# Fitting an antibody to alpha-ribazole phosphatase

How does an antibody hold a surface where bulky, oily side chains lie among charged ones? This site on alpha-ribazole phosphatase from Saccharospirillum spans helices and loops, and a binder must cover its nonpolar patches without stranding polar groups away from water. All structures and binding outcomes here are computed, and none has been tested experimentally.

Target sequence: MLRHGSPRESGFCYGHSDPILVEEPSQTAQRVHSKLAPWQRLFTSPSPRCAELAFTLDSNAERVSALRELNFGDWEGLPWDAVDRTSLDSWAQAPLDYPIPGGESGRELFRRVAEWAQTVQLGEHDLIIAHAGSLRALAAILLKCSFDDCWQWPLAYATPVRLNPNTAGFVS

Starting antibody Fv: VH: QVQLVQSGAEVKKPGASVKVSCKASGYTNWLTHTHWVRQAPGQGLEWMGRIHFFFGFTKYAPRLQDRVTMTRDTSTSTVYMELSSLRSEDTAVYYCARDDDTIMAYWGQGTTVTVSS VL: DVVMTQSPLSLPVTLGQPASISCKSSQSLEAFLGGTALNWFQQRPGQSPRRLIYEVSNRDSGVPDRFSGSGSGTDFTLKISRVEAEDVGVYYCMQAVHFPPTFGQGTRLEIK

The predicted pose of the binder on its target:
């Protein structure tokens, strides 16, 4: 799994909206290519921050709408401290079941990722390029971890992570 | 620019508790952890634990897990660390350190806690 | 816990000369579940720690290019190509691959 490159501005809600990145996708691809294991299939979120990196690495990459980040809806592009406090508190208390206004719930994210993963039958020669939320959801499904465990998992920008279904735990 | 400002120095007696605050200013990614790290006089750095700023999930160093509690308040952009049953060996400077996209990118100024009889 | 061993613990250096600090881990920091979370921090006299290098070799914003990190497995190095007066302080490596995160004991860099 590989998370897209760093946004130029941090502290904002980036779901379906697409930020300007610190590093061009072609430069990110060059830097990470030697760190990647060989792949037979490359799956990418269709968001430009993922897809541009993916197609630079492999012209046969496949766009997968299920790998889009959580839809932050009305929060998209806002700094976190500008989001309605009541809505933020509701999401923090029930991230799986609270649908973000104009967006989606964590359960909806998990469901679309699970349905895709079941259909494609992922293996050790598959590379996935997506977002923090959708990658954490995928990892939780593949490793059969709880939602709470998946949010404790650190996931750096543009840093490859290999998942082995027979391996317990995450790097702290 | 992200800045972390910690509460002032504390002097405590053995057996007491201390609660140190760490307030962030500037635009920060709320879906990141804040860590607490302490430094006894003339000593190195010791990791104490972390808290996820938005969800409040905590993980503590095993040596401290029965005495340390971390909390946060998203409305004030503040993280708290409370250490109970203080001992003289808890005399240290206590730092908060916040992730950006990688671990401990921003550090507070430190809070001196002195435990003396 | 993973033990991080730094050498030397005291490093007197002449201005303008290179400096090198070694950091060795008791366990491999190469993990299949993530990148190598080996970091370097600088603590100037009377100041908070400051991150210099993250994930072995990536310099933080505002860190001069005379600082470089390298290494793999259990062996890591911080290099300063030309020491300046402002580089005086204690340098710590830290791993965050294995729980709990652990620091080296520190290397005191001084100008002789």
């Amino acid at each position: 799994m590989l998370r897209h490159g760093s946004p130029r501005e941090s502290g904002f809600c980036y779901g379906h909206s697409d930020p300007i990145l610190v590093e061009e996708p072609s430069q990110t691809a060059q830097r990470v290519h030697s760190k990647l294991a060989p792949w037979q299939r490359l799956f990418t979120s269709p968001s430009p921050r993922c897809a541009e990196l993916a197609f630079t690495l492999d012209s046969n990459a496949e766009r997968v709408s299920a790998l889009r980040e959580l839809n932050f809806g009305d929060w998209e592009g806002l700094p976190w401290d500008a989001v309605d406090r009541t809505s933020l508190d509701s999401w923090a208390q029930a991230p799986l079941d609270y649908p973000i206004p104009g967006g989606e719930s964590g359960r909806e994210l998990f469901r679309r990722v699970a349905e895709w993963a079941q259909t494609v039958q992922l293996g050790e020669h598959d590379l996935i390029i997506a977002h923090a939320g959708s990658l954490r959801a995928l990892a939780a499904i593949l490793l059969k971890c709880s939602f709470d465990d998946c949010w404790q998992w650190p996931l750096a920008y543009a840093t490859p992570v290999r998942l082995n279904p027979n391996t317990a735990g995450f790097v702290s | 620019q992200v800045q972390l400002v910690q509460s002032g120095a504390e002097v405590k007696k053995p057996g007491a508790s201390v609660k140190v605050s760490c307030k962030a200013s500037g635009y920060t990614n709320w879906l990141t952890h804040t860590h607490w790290v302490r430094q006894a006089p003339g000593q190195g750095l010791e990791w104490m634990g972390r808290i996820h700023f938005f969800f409040g999930f905590t993980k503590y160093a095993p040596r401290l897990q029965d005495r340390v509690t971390m909390t946060r308040d998203t409305s004030t952009s503040t993280v708290y660390m409370e250490l109970s049953s203080l001992r003289s060996e808890d005399t240290a400077v206590y730092y908060c350190a916040r992730d950006d996209d990688t671990i401990m990118a921003y550090w507070g100024q430190g809070t001196t806690v002195t435990v003396s009889s | 816990d993973v033990v991080m061993t730094q050498s030397p613990l005291s490093l007197p250096v002449t201005l303008g000369q290179p400096a090198s600090i070694s950091c060795k881990s008791s366990q491999s920091l190469e993990a299949f579940l993530g990148g190598t979370a080996l970091n370097w921090f600088q603590q100037r006299p009377g100041q908070s720690p400051r991150r210099l290098i993250y994930e072995v070799s990536n310099r933080d914003s505002g860190v001069p290019d005379r600082f470089s990190g390298s290494g793999s497995g259990t062996d890591f190095t911080l290099k300063i190509s030309r020491v300046e007066a402002e580089d005086v302080g204690v340098y710590y490596c830290m791993q965050a691959v294995h729980f709990p995160p652990t620091f080296g004991q520190g290397t005191r860099l001084e100008i002789k």

The prefixes H: and L: mark the binder's heavy and light chains, and unprefixed residues are the target's. Numbering is sequential along each chain.

## Mutant 1

Does L:A96N tighten or loosen the starting complex?

Neither; predicted binding is about the same. In CDR-L3, L:Ala96 only grazes Val171 and Ser172, so there may be little to lose. The asparagine's position is uncertain, and alanine stays.

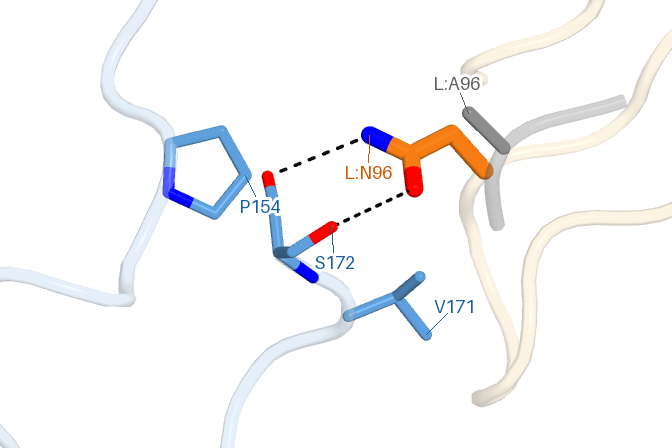
L:A96N near Pro154, Val171 and Ser172, with the old side chain gray, the new one orange and target residues blue. Dashes in these pictures mark polar contacts in a single prediction; the text counts only contacts that most of the models share.

## Mutant 2

Does L:G35W favor or disfavor binding?

It disfavors binding in the model. L:Gly35 in CDR-L1 has no stable target contact, and the tryptophan cannot be placed reliably. The loop may need glycine's smallness or flexibility, but contacts do not explain the loss.

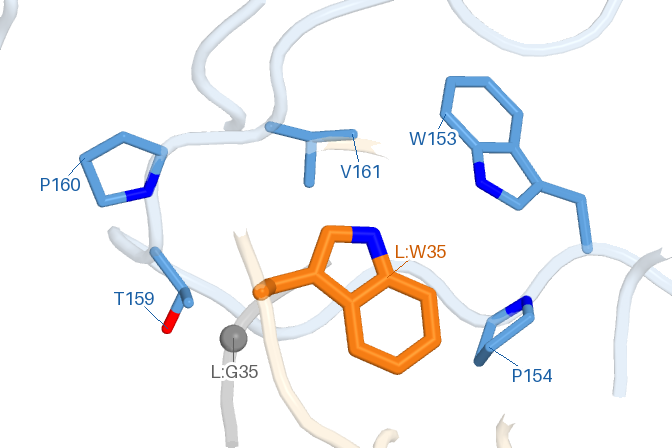
L:G35W near Trp153, Pro154 and Val161.

## Mutant 3

Does H:W30I + L:L33Y weaken or strengthen the binder's grip?

It weakens the predicted grip. H:Trp30 in CDR-H1 lies against Trp80, Asp81 and Leu88, while L:Leu33 in CDR-L1 meets Leu163 and Phe170. Isoleucine offers less surface and tyrosine brings a hydroxyl to an oily patch. Either could hurt, and their new contacts are uncertain.

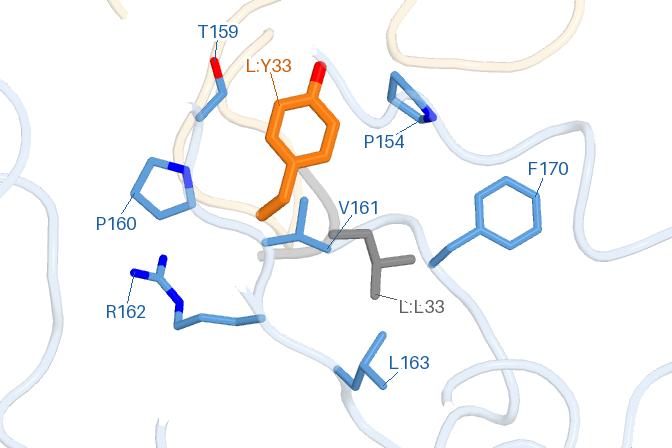
L:L33Y near Val161, Leu163 and Phe170.

## Mutant 4

Does H:F54Y + H:D101S + L:G34E hurt or help?

It hurts computed binding. H:Phe54 in CDR-H2 rests on Leu88, Trp91 and Ala92, H:Asp101 in CDR-H3 meets Tyr157, and L:Gly34 in CDR-L1 brushes Val161. Added polarity beside nonpolar residues may be costly, but the mutant's pose is unreliable and no mutation can be singled out.

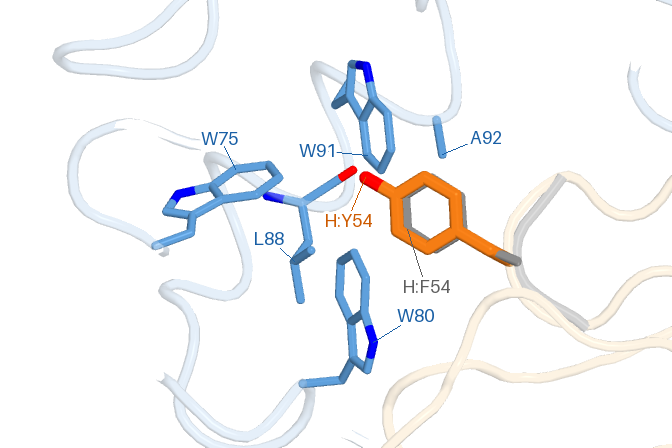
H:F54Y laid onto the earlier design's pose, near Leu88, Trp91 and Ala92.

## Mutant 5

Would H:Y27H + H:N29W bind more poorly than the best design so far?

Yes, it is predicted to. In CDR-H1, H:Tyr27 leans on Pro79, and H:Asn29 just reaches Gly11 and Trp80. The smaller histidine might lose packing, or tryptophan might crowd the loop, though neither is placed with confidence.

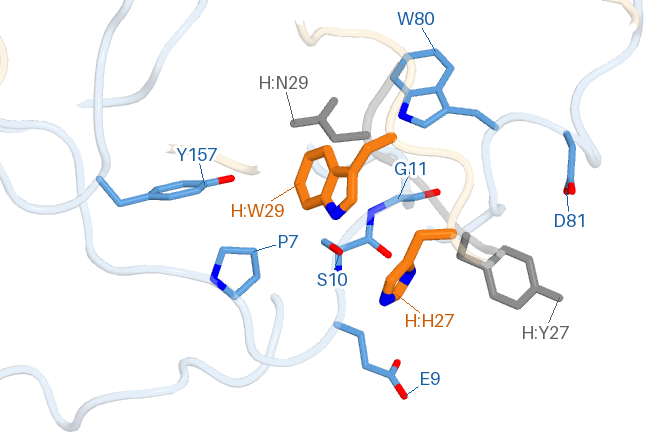
H:Y27H + H:N29W laid onto the earlier design's pose, near Gly11, Trp80 and Asp81.

## Mutant 6

Does L:G34M tighten or loosen the complex?

Neither; modelled binding hardly changes. Glycine skims Val161, whereas methionine settles against Pro154. The new contact brings no evident net benefit, so glycine stays.

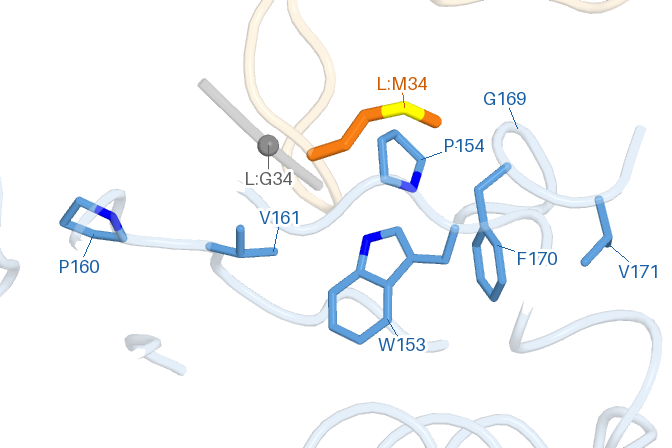
L:G34M near Trp153, Pro154 and Val161.

## Mutant 7

Is H:L31I + L:F99H favorable or unfavorable for binding?

It is predicted to be unfavorable. H:Leu31 in CDR-H1 sits among Trp80, Trp91 and Trp151, and L:Phe99 in CDR-L3 touches Ser172. Isoleucine branches closer to the backbone and may fit those rings poorly, but the new geometry is unclear and histidine could share the blame.

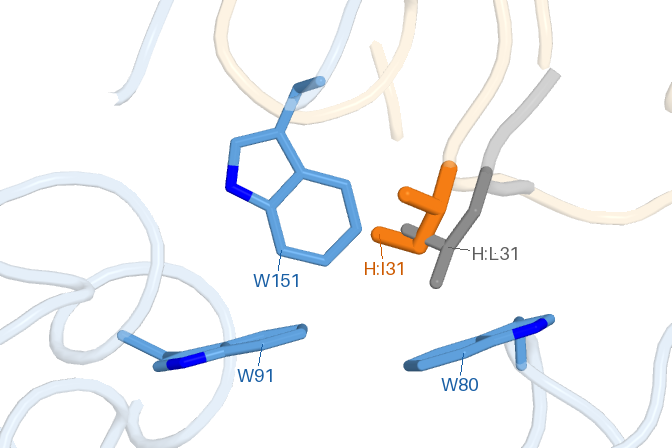
H:L31I with Trp80, Trp91 and Trp151.

## Mutant 8

Does H:L31F weaken or strengthen the grip?

It greatly strengthens the predicted grip and becomes the best design so far. Phenylalanine meets the same Trp80, Trp91 and Trp151 as leucine, so its broad, flat ring probably fills this aromatic cluster better. Elsewhere, H:Asp101 gains contact with Ala156, while H:Tyr27 leaves Pro79.

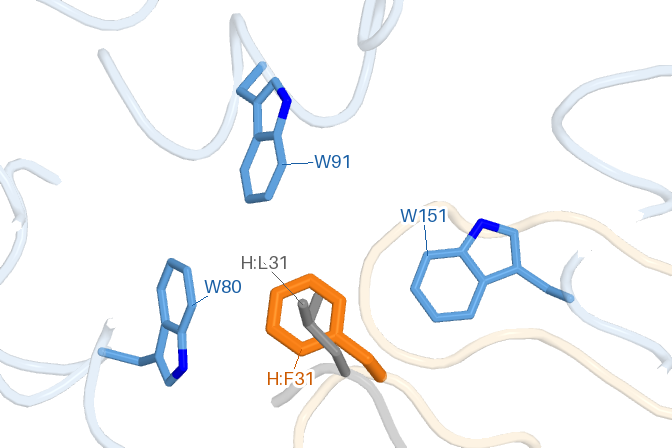
H:L31F with Trp80, Trp91 and Trp151.

## Mutant 9

Does H:D101E + L:A31P hurt or help?

It helps in the model, and both mutations are carried forward. H:Glu101 keeps aspartate's salt bridge to Arg3 and contact with Ala156, but loses Tyr157. In CDR-L1, L:Ala31 has no lasting contact, whereas L:Pro31 makes a backbone hydrogen bond to Thr167. The backbones of L:Gly34 and Arg162 also pair up. Proline may steady the loop, although its contribution is not isolated.

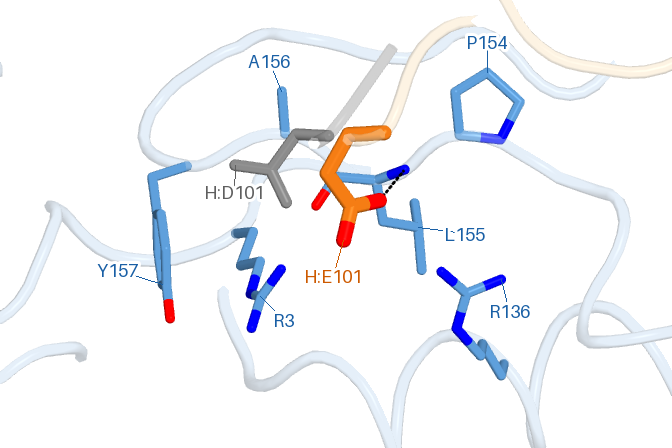
H:D101E near Arg3, Ala156 and Tyr157.

## Mutant 10

Would H:W30K + H:H52I + L:E55W bind more poorly than the best design so far?

Yes, predicted binding is far poorer. The mutations remove the H:Trp30 ring from Trp80, Asp81 and Leu88, and CDR-H2's H:His52 ring from Trp151. L:Glu55 in CDR-L2 scarcely reaches Pro154. Lost ring packing is a plausible cause, but there is no dependable structure to confirm it.

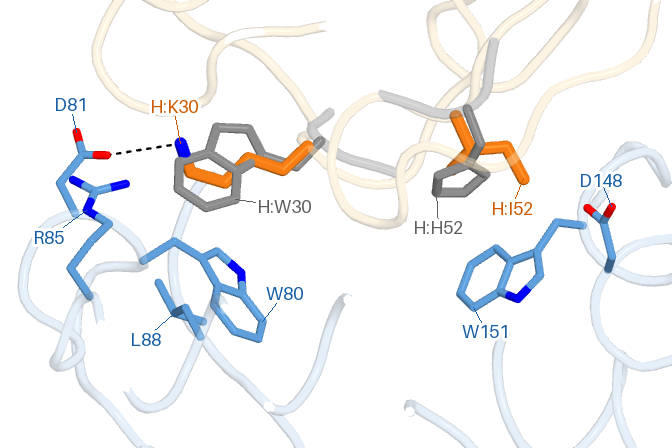
H:W30K + H:H52I near Trp80, Asp81, Leu88 and Trp151.

## Mutant 11

Does H:F54G + H:F55W tighten or loosen the complex?

It loosens the modelled complex sharply. In CDR-H2, H:Phe54 covers Leu88, Trp91 and Ala92, while H:Phe55 nestles among Trp91, Ala92, Pro95, Phe147 and Trp151. Glycine could leave a hole and tryptophan could overfill its space, though the resulting arrangement is uncertain.

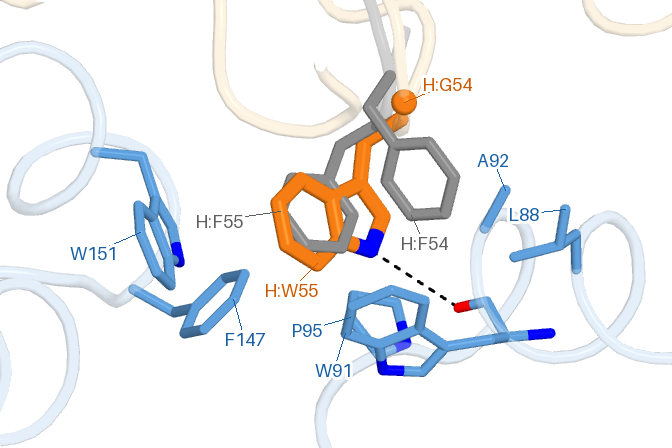
H:F54G + H:F55W near Leu88, Trp91, Phe147 and Trp151.

## Mutant 12

Does L:H98S favor or disfavor binding?

It does neither in the prediction, and is not kept. Both histidine and serine lack a stable target contact at this CDR-L3 position. L:Phe32 gains contact with Phe170, without apparent benefit.

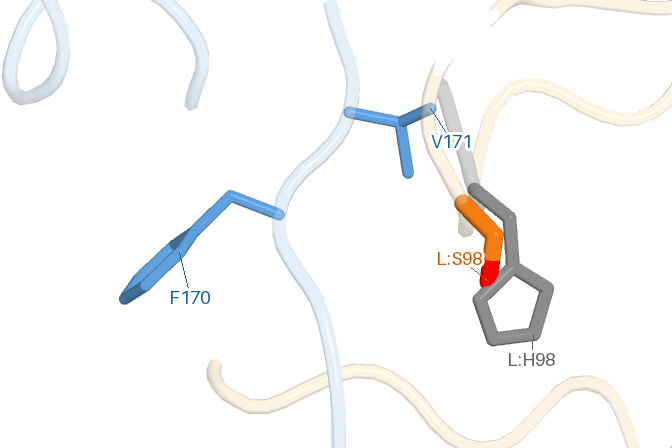
L:H98S near Phe170 and Val171.

## Mutant 13

Does H:W30I alone weaken or strengthen the grip?

It weakens the computed grip. Tryptophan spans Trp80, Asp81 and Leu88, but isoleucine reaches only Trp80. This suggests that the position needs breadth as well as hydrophobicity.

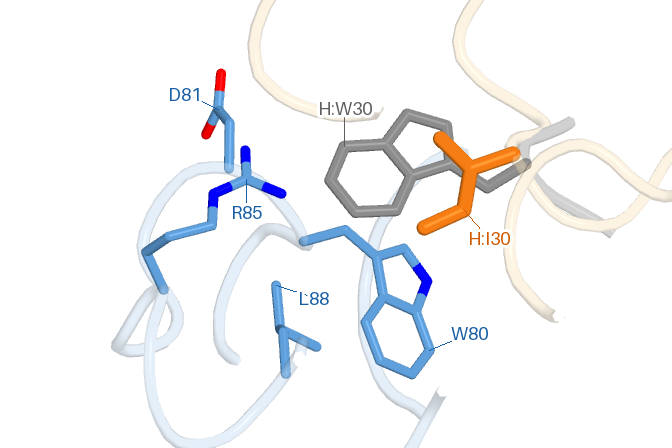
H:W30I near Trp80, Asp81 and Leu88.

## Mutant 14

Does H:R50S + L:G34A hurt or help?

It hurts predicted binding badly. H:Arg50 in CDR-H2 lightly touches Gln152; serine loses that touch, while H:Lys59 gains contact there. L:Ala34 rests on Val161 but lacks glycine's backbone hydrogen bond to Arg162. That bond may matter, and the tolerance of L:G34M dates from before it appears. Arginine might also support the antibody's own loops, so the cause remains open.

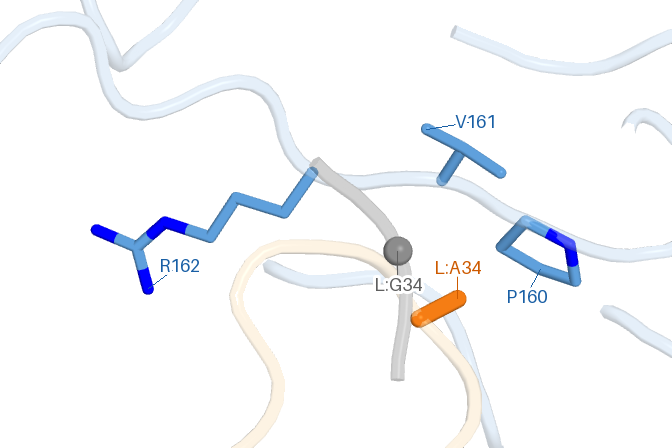
L:G34A near Pro160, Val161 and Arg162.

## Mutant 15

Would L:F32L + L:L33M + L:F99Y bind more poorly than the best design so far?

No, it is predicted to bind more strongly, and all three mutations are kept. In CDR-L1, L:Leu32 trades phenylalanine's contacts with Thr167 and Ala168 for the oilier Leu143 and Phe170, preserving the backbone hydrogen bond to Asn164. L:Met33 retains leucine's current partners, Met1, Trp153, Val161 and Leu163, and its flexible chain also reaches Ala139 and Leu143. Neither L:Phe99 nor L:Tyr99 steadily engages the target here. Better CDR-L1 packing is the likely explanation, though no mutation is tested alone.

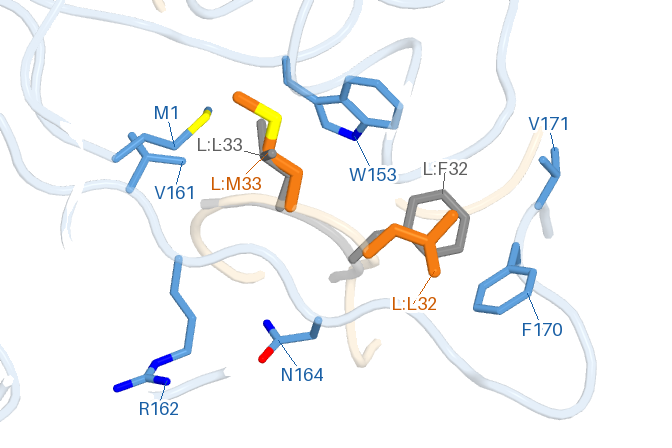
L:F32L + L:L33M near Met1, Trp153, Val161, Asn164 and Phe170.

## Mutant 16

Does H:W30I + L:L32F tighten or loosen the complex?

It loosens the modelled complex greatly. H:Ile30 again holds Trp80 while losing Asp81 and Leu88. L:Phe32 keeps Leu143 and the Asn164 bond but exchanges Phe170 for Thr167. The loss exceeds that of H:W30I alone, hinting that L:Leu32 matters, although the two mutants have different parents.

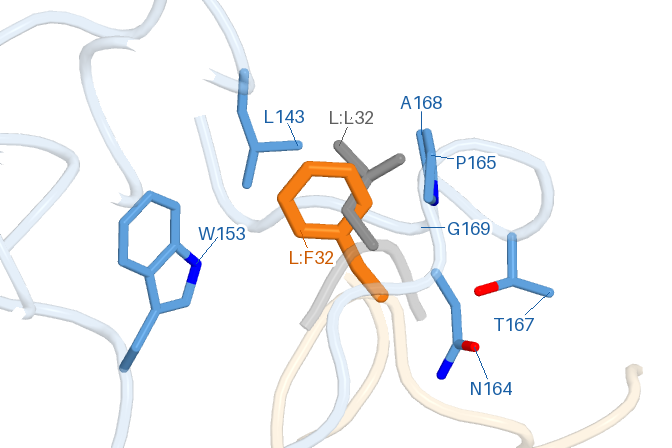
L:L32F near Leu143, Asn164 and Thr167.

## What does this target want from a binder?

The best design overall is mutant 15, predicted to bind far better than the start. It carries H:L31F + H:D101E + L:A31P + L:F32L + L:L33M + L:F99Y.

Final sequence: VH: QVQLVQSGAEVKKPGASVKVSCKASGYTNWFTHTHWVRQAPGQGLEWMGRIHFFFGFTKYAPRLQDRVTMTRDTSTSTVYMELSSLRSEDTAVYYCARDDETIMAYWGQGTTVTVSS VL: DVVMTQSPLSLPVTLGQPASISCKSSQSLEPLMGGTALNWFQQRPGQSPRRLIYEVSNRDSGVPDRFSGSGSGTDFTLKISRVEAEDVGVYYCMQAVHYPPTFGQGTRLEIK

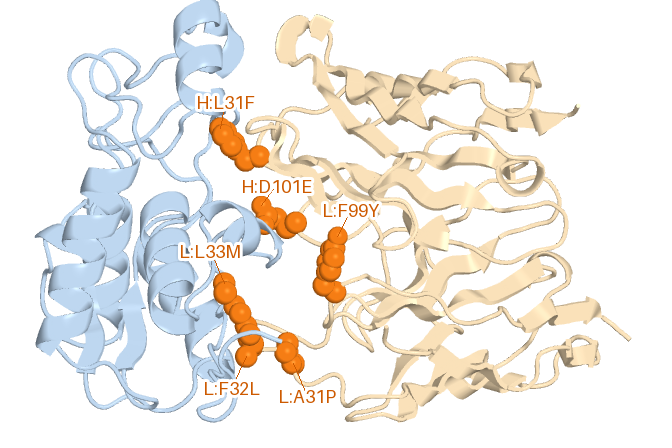
The final complex, with the target pale blue, the binder pale orange and side chains that differ from the start as orange spheres.

The predictions favor aromatic rings against the helical surface around Trp80, Trp91 and Trp151. H:Trp30 and H:Phe31 have support from single mutations, and H:His33, H:His52, H:Phe54, H:Phe55 and H:Phe57 complete the modelled patch.

Around Leu143, they favor the nonaromatic, oily L:Leu32 and L:Met33, in a loop that hydrogen-bonds to the backbones of Arg162 and Asn164. Polar groups find partners too: in the final model, H:Lys59 forms a salt bridge with Asp149, the framework's H:Thr74 hydrogen-bonds to Arg85, and H:Glu101 to the backbone of Leu155.

The predictions argue against stripping rings from the heavy-chain patch, putting a bulky residue at L:Gly35, or replacing H:Arg50 and L:Gly34 together. They favor a closer fit to the hydrophobic surfaces the binder already touches.